The target is ThiS from Ruminobacter, a small sulfur-carrier protein of thiamine biosynthesis. The site considered here spans several strands and neighboring loops, including the C-terminal tail, and mixes hydrophobic and charged side chains.

Target sequence: MIVFVNDEKVETSASSLEELLSGLQGLPEYYSVAVNDEIVPRGTYASCVLKENDCITVFAFMQGG

The binder is an antibody Fv, which starts as: VH: EVQLVQSGAEVKKPGSSVKVSCKASGGTSRSSLDSWVRQAPGQGLEWMGAINPKGGRTNYAQKFQGRVTITADESTSTAYMELSSLRSEDTAVYYCAREDEDLLAPDYWGQGTLVTVSS VL: NFMLTQPHSVSESPGKTVTISCTRSSGKSGIFAIQWYQQRPGSAPTTVIYENITRYSGVPDRFSGSIDSSSNSASLTISGLKTEDEADYYCQSVDFTEELHVFGGGTKLTVL

Modelled complex:
């Protein structure tokens, strides 16, 4: 399926947000995730089912370096 | 459990500086940000700035830019906030707060330090 | 950057339900991540809700958070009100562009 991570197109076989994130490279040490502009609570990534064309935002606060 | 213990109350004259310390004990092995928030008597919470102790990156609210300096000493698990050119409107309780890496915000708070600025 | 607006005060009777609103200033879009804090008189703030809806450890389930993206707002709802809930409540969010924390002005809850 196709999803978008920080506005970049990603083709993935992952069915959950957790599976998708585990396959990504370059993630910050500490981050938060939103799907379609809604925050996904920590600990719920495995139960977050991905849909075609989901917009996933990975973001952090003051994570430099 | 993290505990944050701040230095004691201070009485300062206008134009002087104050440096408040915040020592962390206990808690996790994961790193976190140290934020400073103040509260004038009868008023709301006002974020002043934060430091990431990894690399010493700081960011300050525009209102305090040029007057506030936040530092950290990892060897003693202590953060510091210094506010210069004090005015009477700087009379407030100053809180340090630590951000858990699982939050987008401060969640462990020190007991607060009253700074009174009077002539 | 943006502002968060809260009602100055709210009141309700024990056992009833109260809702405290938090509205982000107009013209801001994007991710809305709201935290809620309780501050009893003479005490430091304590976390009630983080990431819009998640209760902090030890917070009773009669406290709940919600968001309404269409109105750029969040709410803290306290059901089964107890006299011990009488406190000041603050919402807070992050401006990820400017890397700032923003607090609302606070709401004094009175339990009559």

Numbering runs sequentially along each chain, and residues given without a chain name belong to the target. All structures and effects on binding are computed estimates that have not been tested by experiment.

## Trial 1: Light-chain F96Y

The replacement F96Y in light-chain CDR3 leaves predicted affinity about the same. Either ring rests against target F59 and A60. Elsewhere, heavy-chain L104 reaches Y30 and Y31 and light-chain E51 hydrogen-bonds to S32, with no apparent net benefit. The starting design stays.

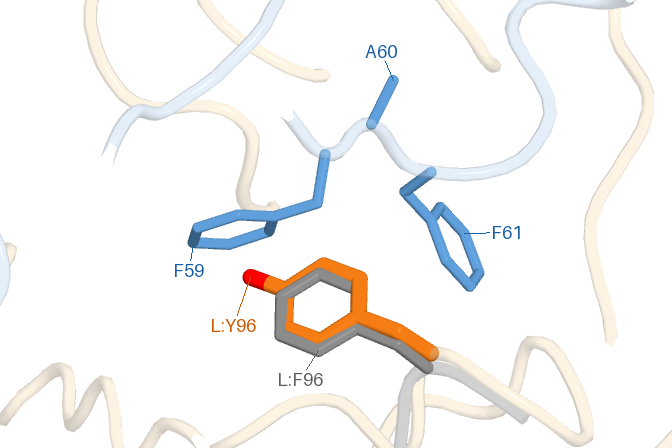
Light-chain F96Y beside target F59, A60 and F61, with the old side chain gray, the new one orange and the target's residues blue. In every panel, a dashed line is a polar contact in that particular model; only those that persist from model to model count as bonds in the text.

## Trial 2: Heavy-chain D102L

With D102L in heavy-chain CDR3, the predicted effect is neutral. The aspartate's backbone hydrogen-bonds to target R42, whereas leucine makes no lasting contact. A new hydrogen bond from light-chain E51 to S32 may offset the loss. Aspartate is retained.

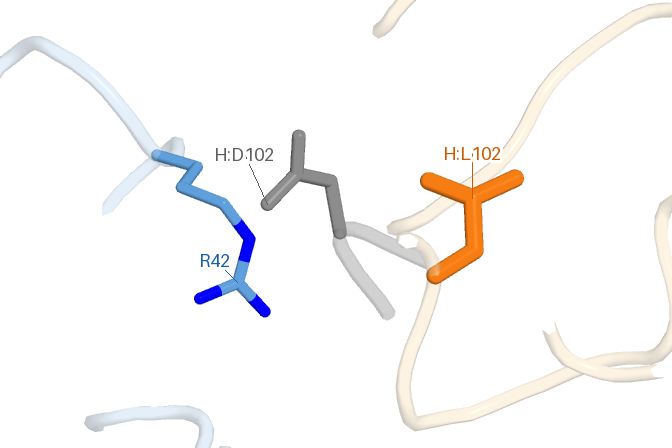
Heavy-chain D102L with target R42.

## Trial 3: Heavy-chain L103F

Next along that loop, heavy-chain L103F scores about level with the start. Leucine only grazes target R42, while phenylalanine lies against Y30, Y31, A60 and F61. The contacts do not explain why this extra packing brings no gain, and the replacement is not kept.

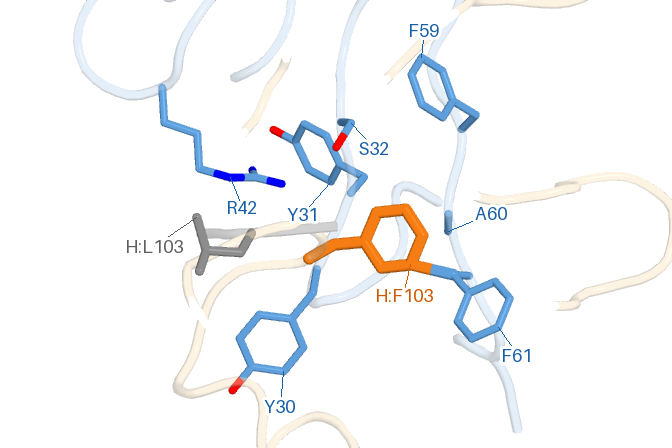
Heavy-chain L103F among target Y30, Y31, R42, A60 and F61, with the old binder laid onto the new pose.

## Trial 4: Heavy-chain L33W, A50Y and R57S

Combining heavy-chain L33W in CDR1 with A50Y and R57S in CDR2 is expected to reduce affinity sharply. Beforehand, the leucine contacts target F61 and M62, the alanine meets M62, and the arginine skims the tail from M62 to G64. The variant cannot be placed reliably, so its contacts are unknown. Two large rings may overcrowd the space around M62.

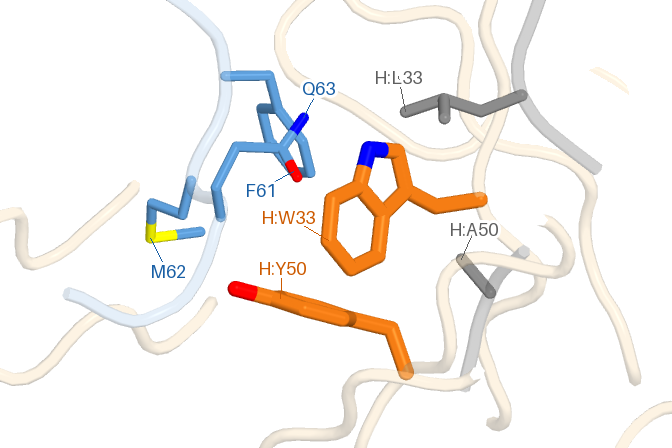
Heavy-chain L33W and A50Y near target F61, M62 and Q63.

## Trial 5: Heavy-chain L103G, light-chain I31W and E99K

Heavy-chain L103G with light-chain I31W and E99K is computed to be highly unfavorable. In the starting design, the leucine brushes target R42, the CDR1 isoleucine nestles among A34, I39, T57 and F59, and the CDR3 glutamate lies along F61 and M62, hydrogen-bonding to the M62 backbone. The variant's binding geometry is uncertain. Added loop flexibility, excess bulk and charge reversal could each contribute.

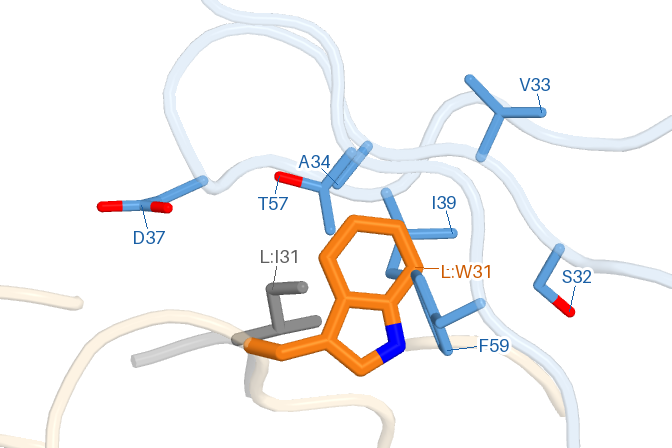
Light-chain I31W near target A34, I39, T57 and F59, with the variant laid onto the earlier design's pose.

## Trial 6: Light-chain A33L

The replacement A33L in light-chain CDR1 is expected to enhance affinity. Both side chains touch target I39, but leucine offers more hydrophobic surface and probably fills the space better. Light-chain I31 also gains contact with D37, and heavy-chain L104 with Y31 and A60. This becomes the best design so far and the basis for what follows.

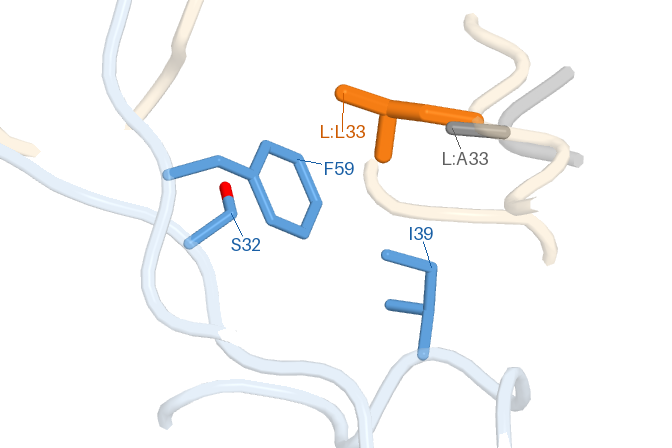
Light-chain A33L with target S32, I39 and F59.

## Trial 7: Light-chain I31G, F96Y and E99S

A variant with light-chain I31G, F96Y and E99S scores far below the best design so far. Glycine trades packing against target A34, D37, I39, T57 and F59 for a backbone hydrogen bond to D37. Tyrosine keeps F59 but meets T57 instead of A60, and serine keeps F61 but loses M62. Light-chain E51 also loses its bond to the R42 backbone, and light-chain I53 leaves P41. Since F96Y alone is neutral in trial 1, the two shortened side chains are the likelier causes.

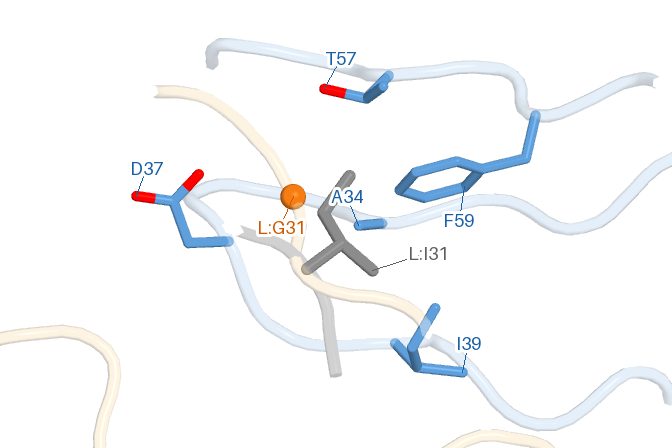
Light-chain I31G with target A34, D37, I39, T57 and F59.

## Trial 8: Heavy-chain L33V and E99L, light-chain V94I

For heavy-chain L33V and E99L together with light-chain V94I, the predicted effect is positive. All three positions contact target F61 before and after, and the CDR1 valine also preserves contact with M62. The gain may therefore lie in fit: leucine removes a charge beside the ring, while the other two replacements reshape its nonpolar surroundings. None is tested alone, and all three are carried forward in the best design so far.

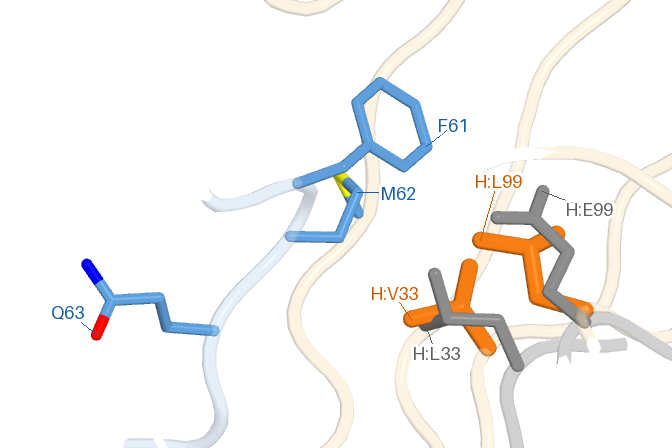
Heavy-chain L33V and E99L beside target F61, M62 and Q63.

## Trial 9: Heavy-chain R30N, light-chain E51W and H101I

With heavy-chain R30N and light-chain E51W and H101I, predicted affinity is much lower. In the best design so far, the CDR1 arginine forms a salt bridge with target E29 and both packs against and hydrogen-bonds to Y30. Asparagine offers only a backbone hydrogen bond to Y30. The CDR2 glutamate pairs with the charge of R42 and hydrogen-bonds to S32 and the R42 backbone, whereas tryptophan simply leans on I39 and P41. Isoleucine maintains the histidine's F61 contact.

Heavy-chain E101 gains hydrogen bonds to R42 and Q63, while heavy-chain L104 loses Y31 and A60. The missing charge pairs are a plausible cause of the drop.

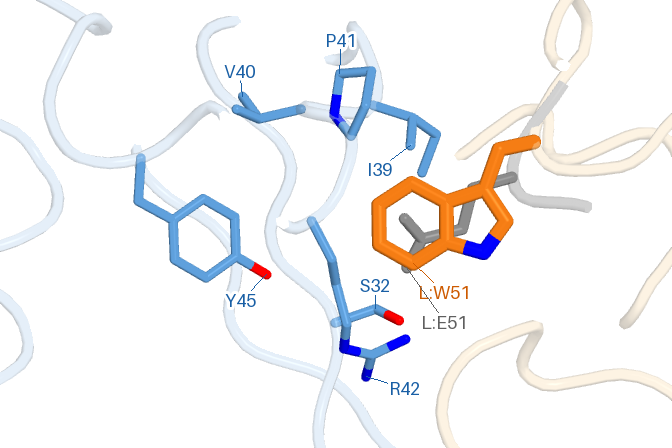
Light-chain E51W near target S32, I39, P41 and R42.

## Trial 10: Heavy-chain S32Y

In heavy-chain CDR1, S32Y is computed to be unfavorable. Serine has no stable contact, and tyrosine only just reaches target Y30. Heavy-chain S31 gains a hydrogen bond to E29, so the contacts give no clear reason for the decline.

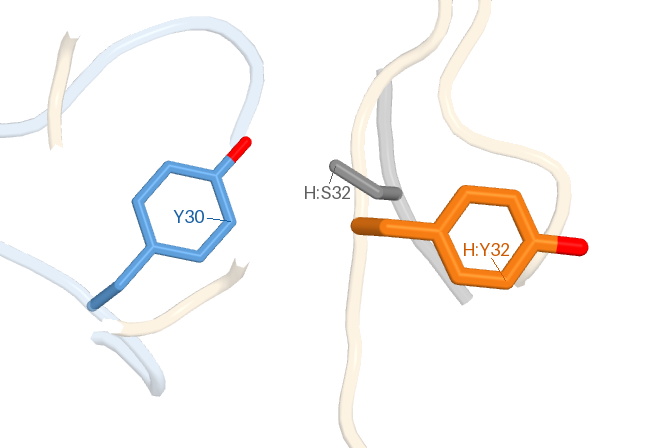
Heavy-chain S32Y with target Y30.

## Trial 11: Light-chain T54W

The replacement T54W in light-chain CDR2 has a negative predicted effect. Tryptophan turns a glancing contact with target P41 into full packing, but light-chain I31 loses touch with D37. Accommodating the large ring may shift the neighboring interface.

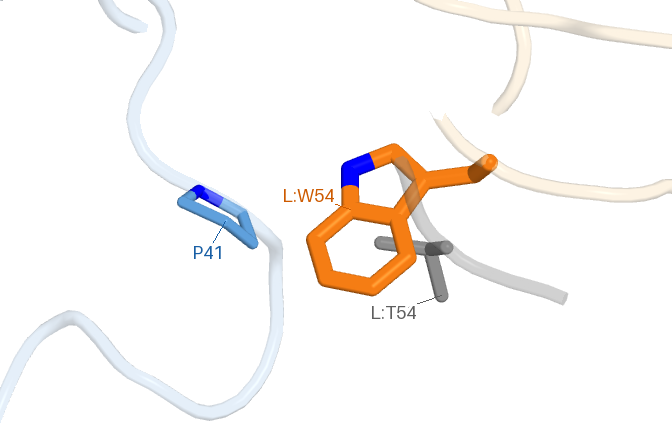
Light-chain T54W with target P41.

## Trial 12: Heavy-chain K54H and T58I, light-chain F96V

Heavy-chain K54H and T58I, joined by light-chain F96V, score well below the best design so far. Both heavy-chain CDR2 positions are peripheral: histidine grazes target G64 where lysine has no steady partner, and isoleucine, like threonine, only brushes M62. Valine keeps F59 but loses the phenylalanine's contact with A60. Light-chain L33 gains F59, and heavy-chain L104 loses Y31. Removing the ring is a plausible cause, given that tyrosine is tolerated there, but its effect is not isolated.

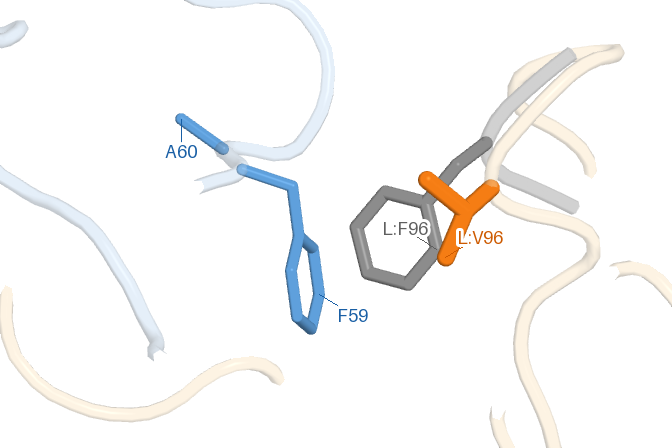
Light-chain F96V beside target F59 and A60.

## Trial 13: Heavy-chain R30H and L104I, light-chain E51N

Together, heavy-chain R30H and L104I and light-chain E51N are expected to reduce affinity greatly. Histidine loses the salt bridge to target E29 and scarcely reaches Y30. Isoleucine merely skims S32, where leucine packs across Y31, F59, A60 and F61, suggesting that side-chain branching matters. Asparagine retains only I39. Heavy-chain D102 exchanges its backbone hydrogen bond to R42 for a salt bridge, which apparently cannot compensate.

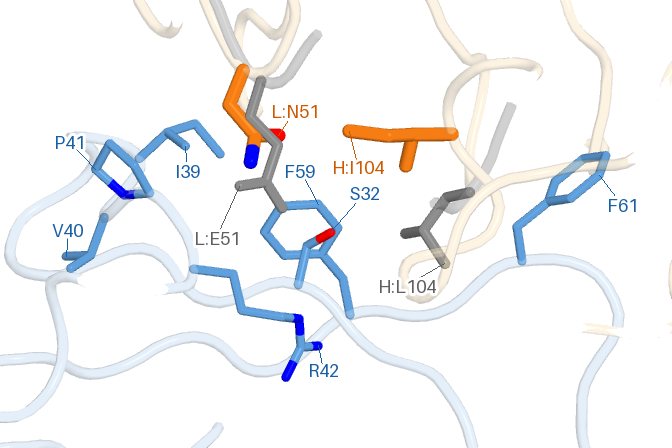
Heavy-chain L104I and light-chain E51N with target S32, I39, R42, F59 and F61.

## Trial 14: Light-chain H101M

After H101M in light-chain CDR3, predicted affinity is essentially unchanged. Methionine sits against target F61 as histidine does, and heavy-chain A50 now touches that ring too. The position seems to accept either shape, and histidine stays.

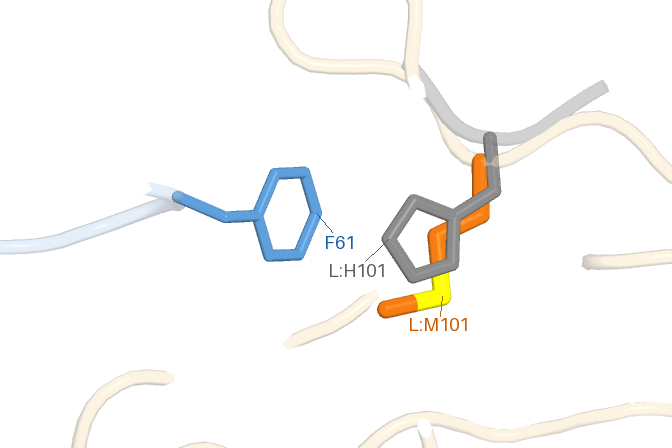
Light-chain H101M with target F61.

## Trial 15: Heavy-chain R30L and N52G, light-chain I31Y

The combination of heavy-chain R30L and N52G with light-chain I31Y is computed to be strongly unfavorable. Leucine loses the arginine's hold on target E29 and Y30, and glycine in CDR2 gives up the asparagine's hydrogen bond to the M62 backbone. Tyrosine keeps all the isoleucine's partners and adds a hydrogen bond to T57. The heavy-chain losses look the likelier cause, although strain from the larger ring cannot be excluded.

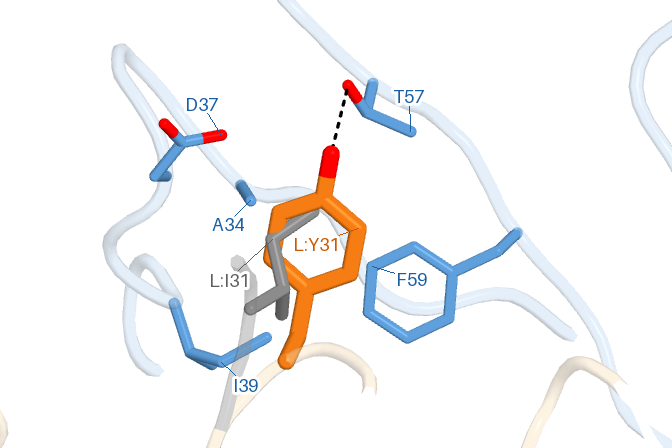
Light-chain I31Y among target A34, D37, I39, T57 and F59.

## Trial 16: Heavy-chain R57L and N59K, light-chain E51S

When heavy-chain R57L and N59K accompany light-chain E51S, predicted affinity is far lower. Leucine packs more fully on target M62 than arginine does, and lysine preserves the asparagine's contact there. Serine, however, loses S32 and R42 and hardly reaches I39. Heavy-chain D102 again switches from a backbone hydrogen bond to a salt bridge with R42. Every variant lacking light-chain E51 fares poorly, which points to its importance, though each carries other replacements.

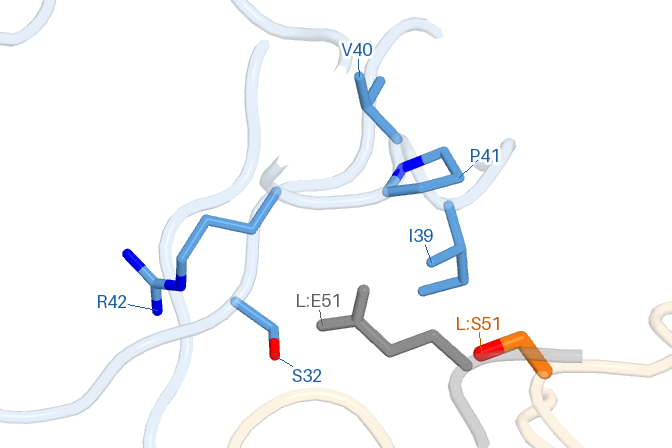
Light-chain E51S near target S32, I39 and R42.

## Trial 17: Heavy-chain K54R, light-chain G30Y and E99F

For heavy-chain K54R with light-chain G30Y and E99F, the predicted effect is strongly negative. Arginine gains contact with target E29, while the CDR1 tyrosine, like glycine, finds no steady partner. Phenylalanine spreads along A60 to Q63 but cannot make the glutamate's hydrogen bond to the M62 backbone.

Heavy-chain N52 also leaves that backbone, bonding to E29 instead, and heavy-chain N59 loses M62. Heavy-chain V33 trades F61 for Y30, and heavy-chain L104 gains R42. The new contacts seem a poor exchange for a well-seated tail.

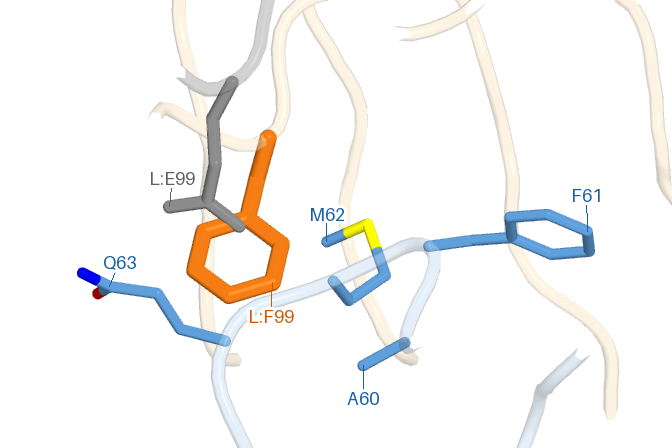
Light-chain E99F along target A60, F61, M62 and Q63.

## What the target wants from a binder

The best design overall is that of trial 8, with heavy-chain L33V and E99L and light-chain A33L and V94I. Its predicted affinity is much higher than that of the start, and its interface is modeled with moderate confidence.

Final sequence: VH: EVQLVQSGAEVKKPGSSVKVSCKASGGTSRSSVDSWVRQAPGQGLEWMGAINPKGGRTNYAQKFQGRVTITADESTSTAYMELSSLRSEDTAVYYCARLDEDLLAPDYWGQGTLVTVSS VL: NFMLTQPHSVSESPGKTVTISCTRSSGKSGIFLIQWYQQRPGSAPTTVIYENITRYSGVPDRFSGSIDSSSNSASLTISGLKTEDEADYYCQSIDFTEELHVFGGGTKLTVL

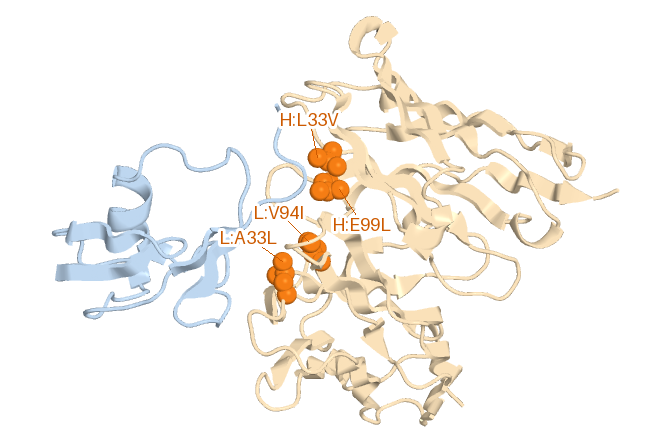
The final complex, with the target pale blue, the binder pale orange and side chains that differ from the start as orange spheres.

The predictions favor medium-sized aliphatic side chains around target F61, supplied by heavy-chain V33, L99 and L104 and light-chain I94, with histidine or methionine at light-chain 101. Over I39 and the strands they favor light-chain I31 and L33, and beside F59 and A60 an aromatic ring at light-chain 96.

Around this hydrophobic center, they favor keeping the polar anchors: acidic light-chain E51 for R42 and S32, basic heavy-chain R30 for E29 and Y30, and heavy-chain N52 and light-chain E99 for hydrogen bonds to the M62 backbone. Most of these preferences are inferred from combined replacements, so individual contributions remain uncertain.

The predictions argue against crowding the tail with large rings, adding bulk at heavy-chain 32 or light-chain 54, and giving up polar anchors for more packing. A side chain that touches more of this target does not necessarily raise predicted affinity.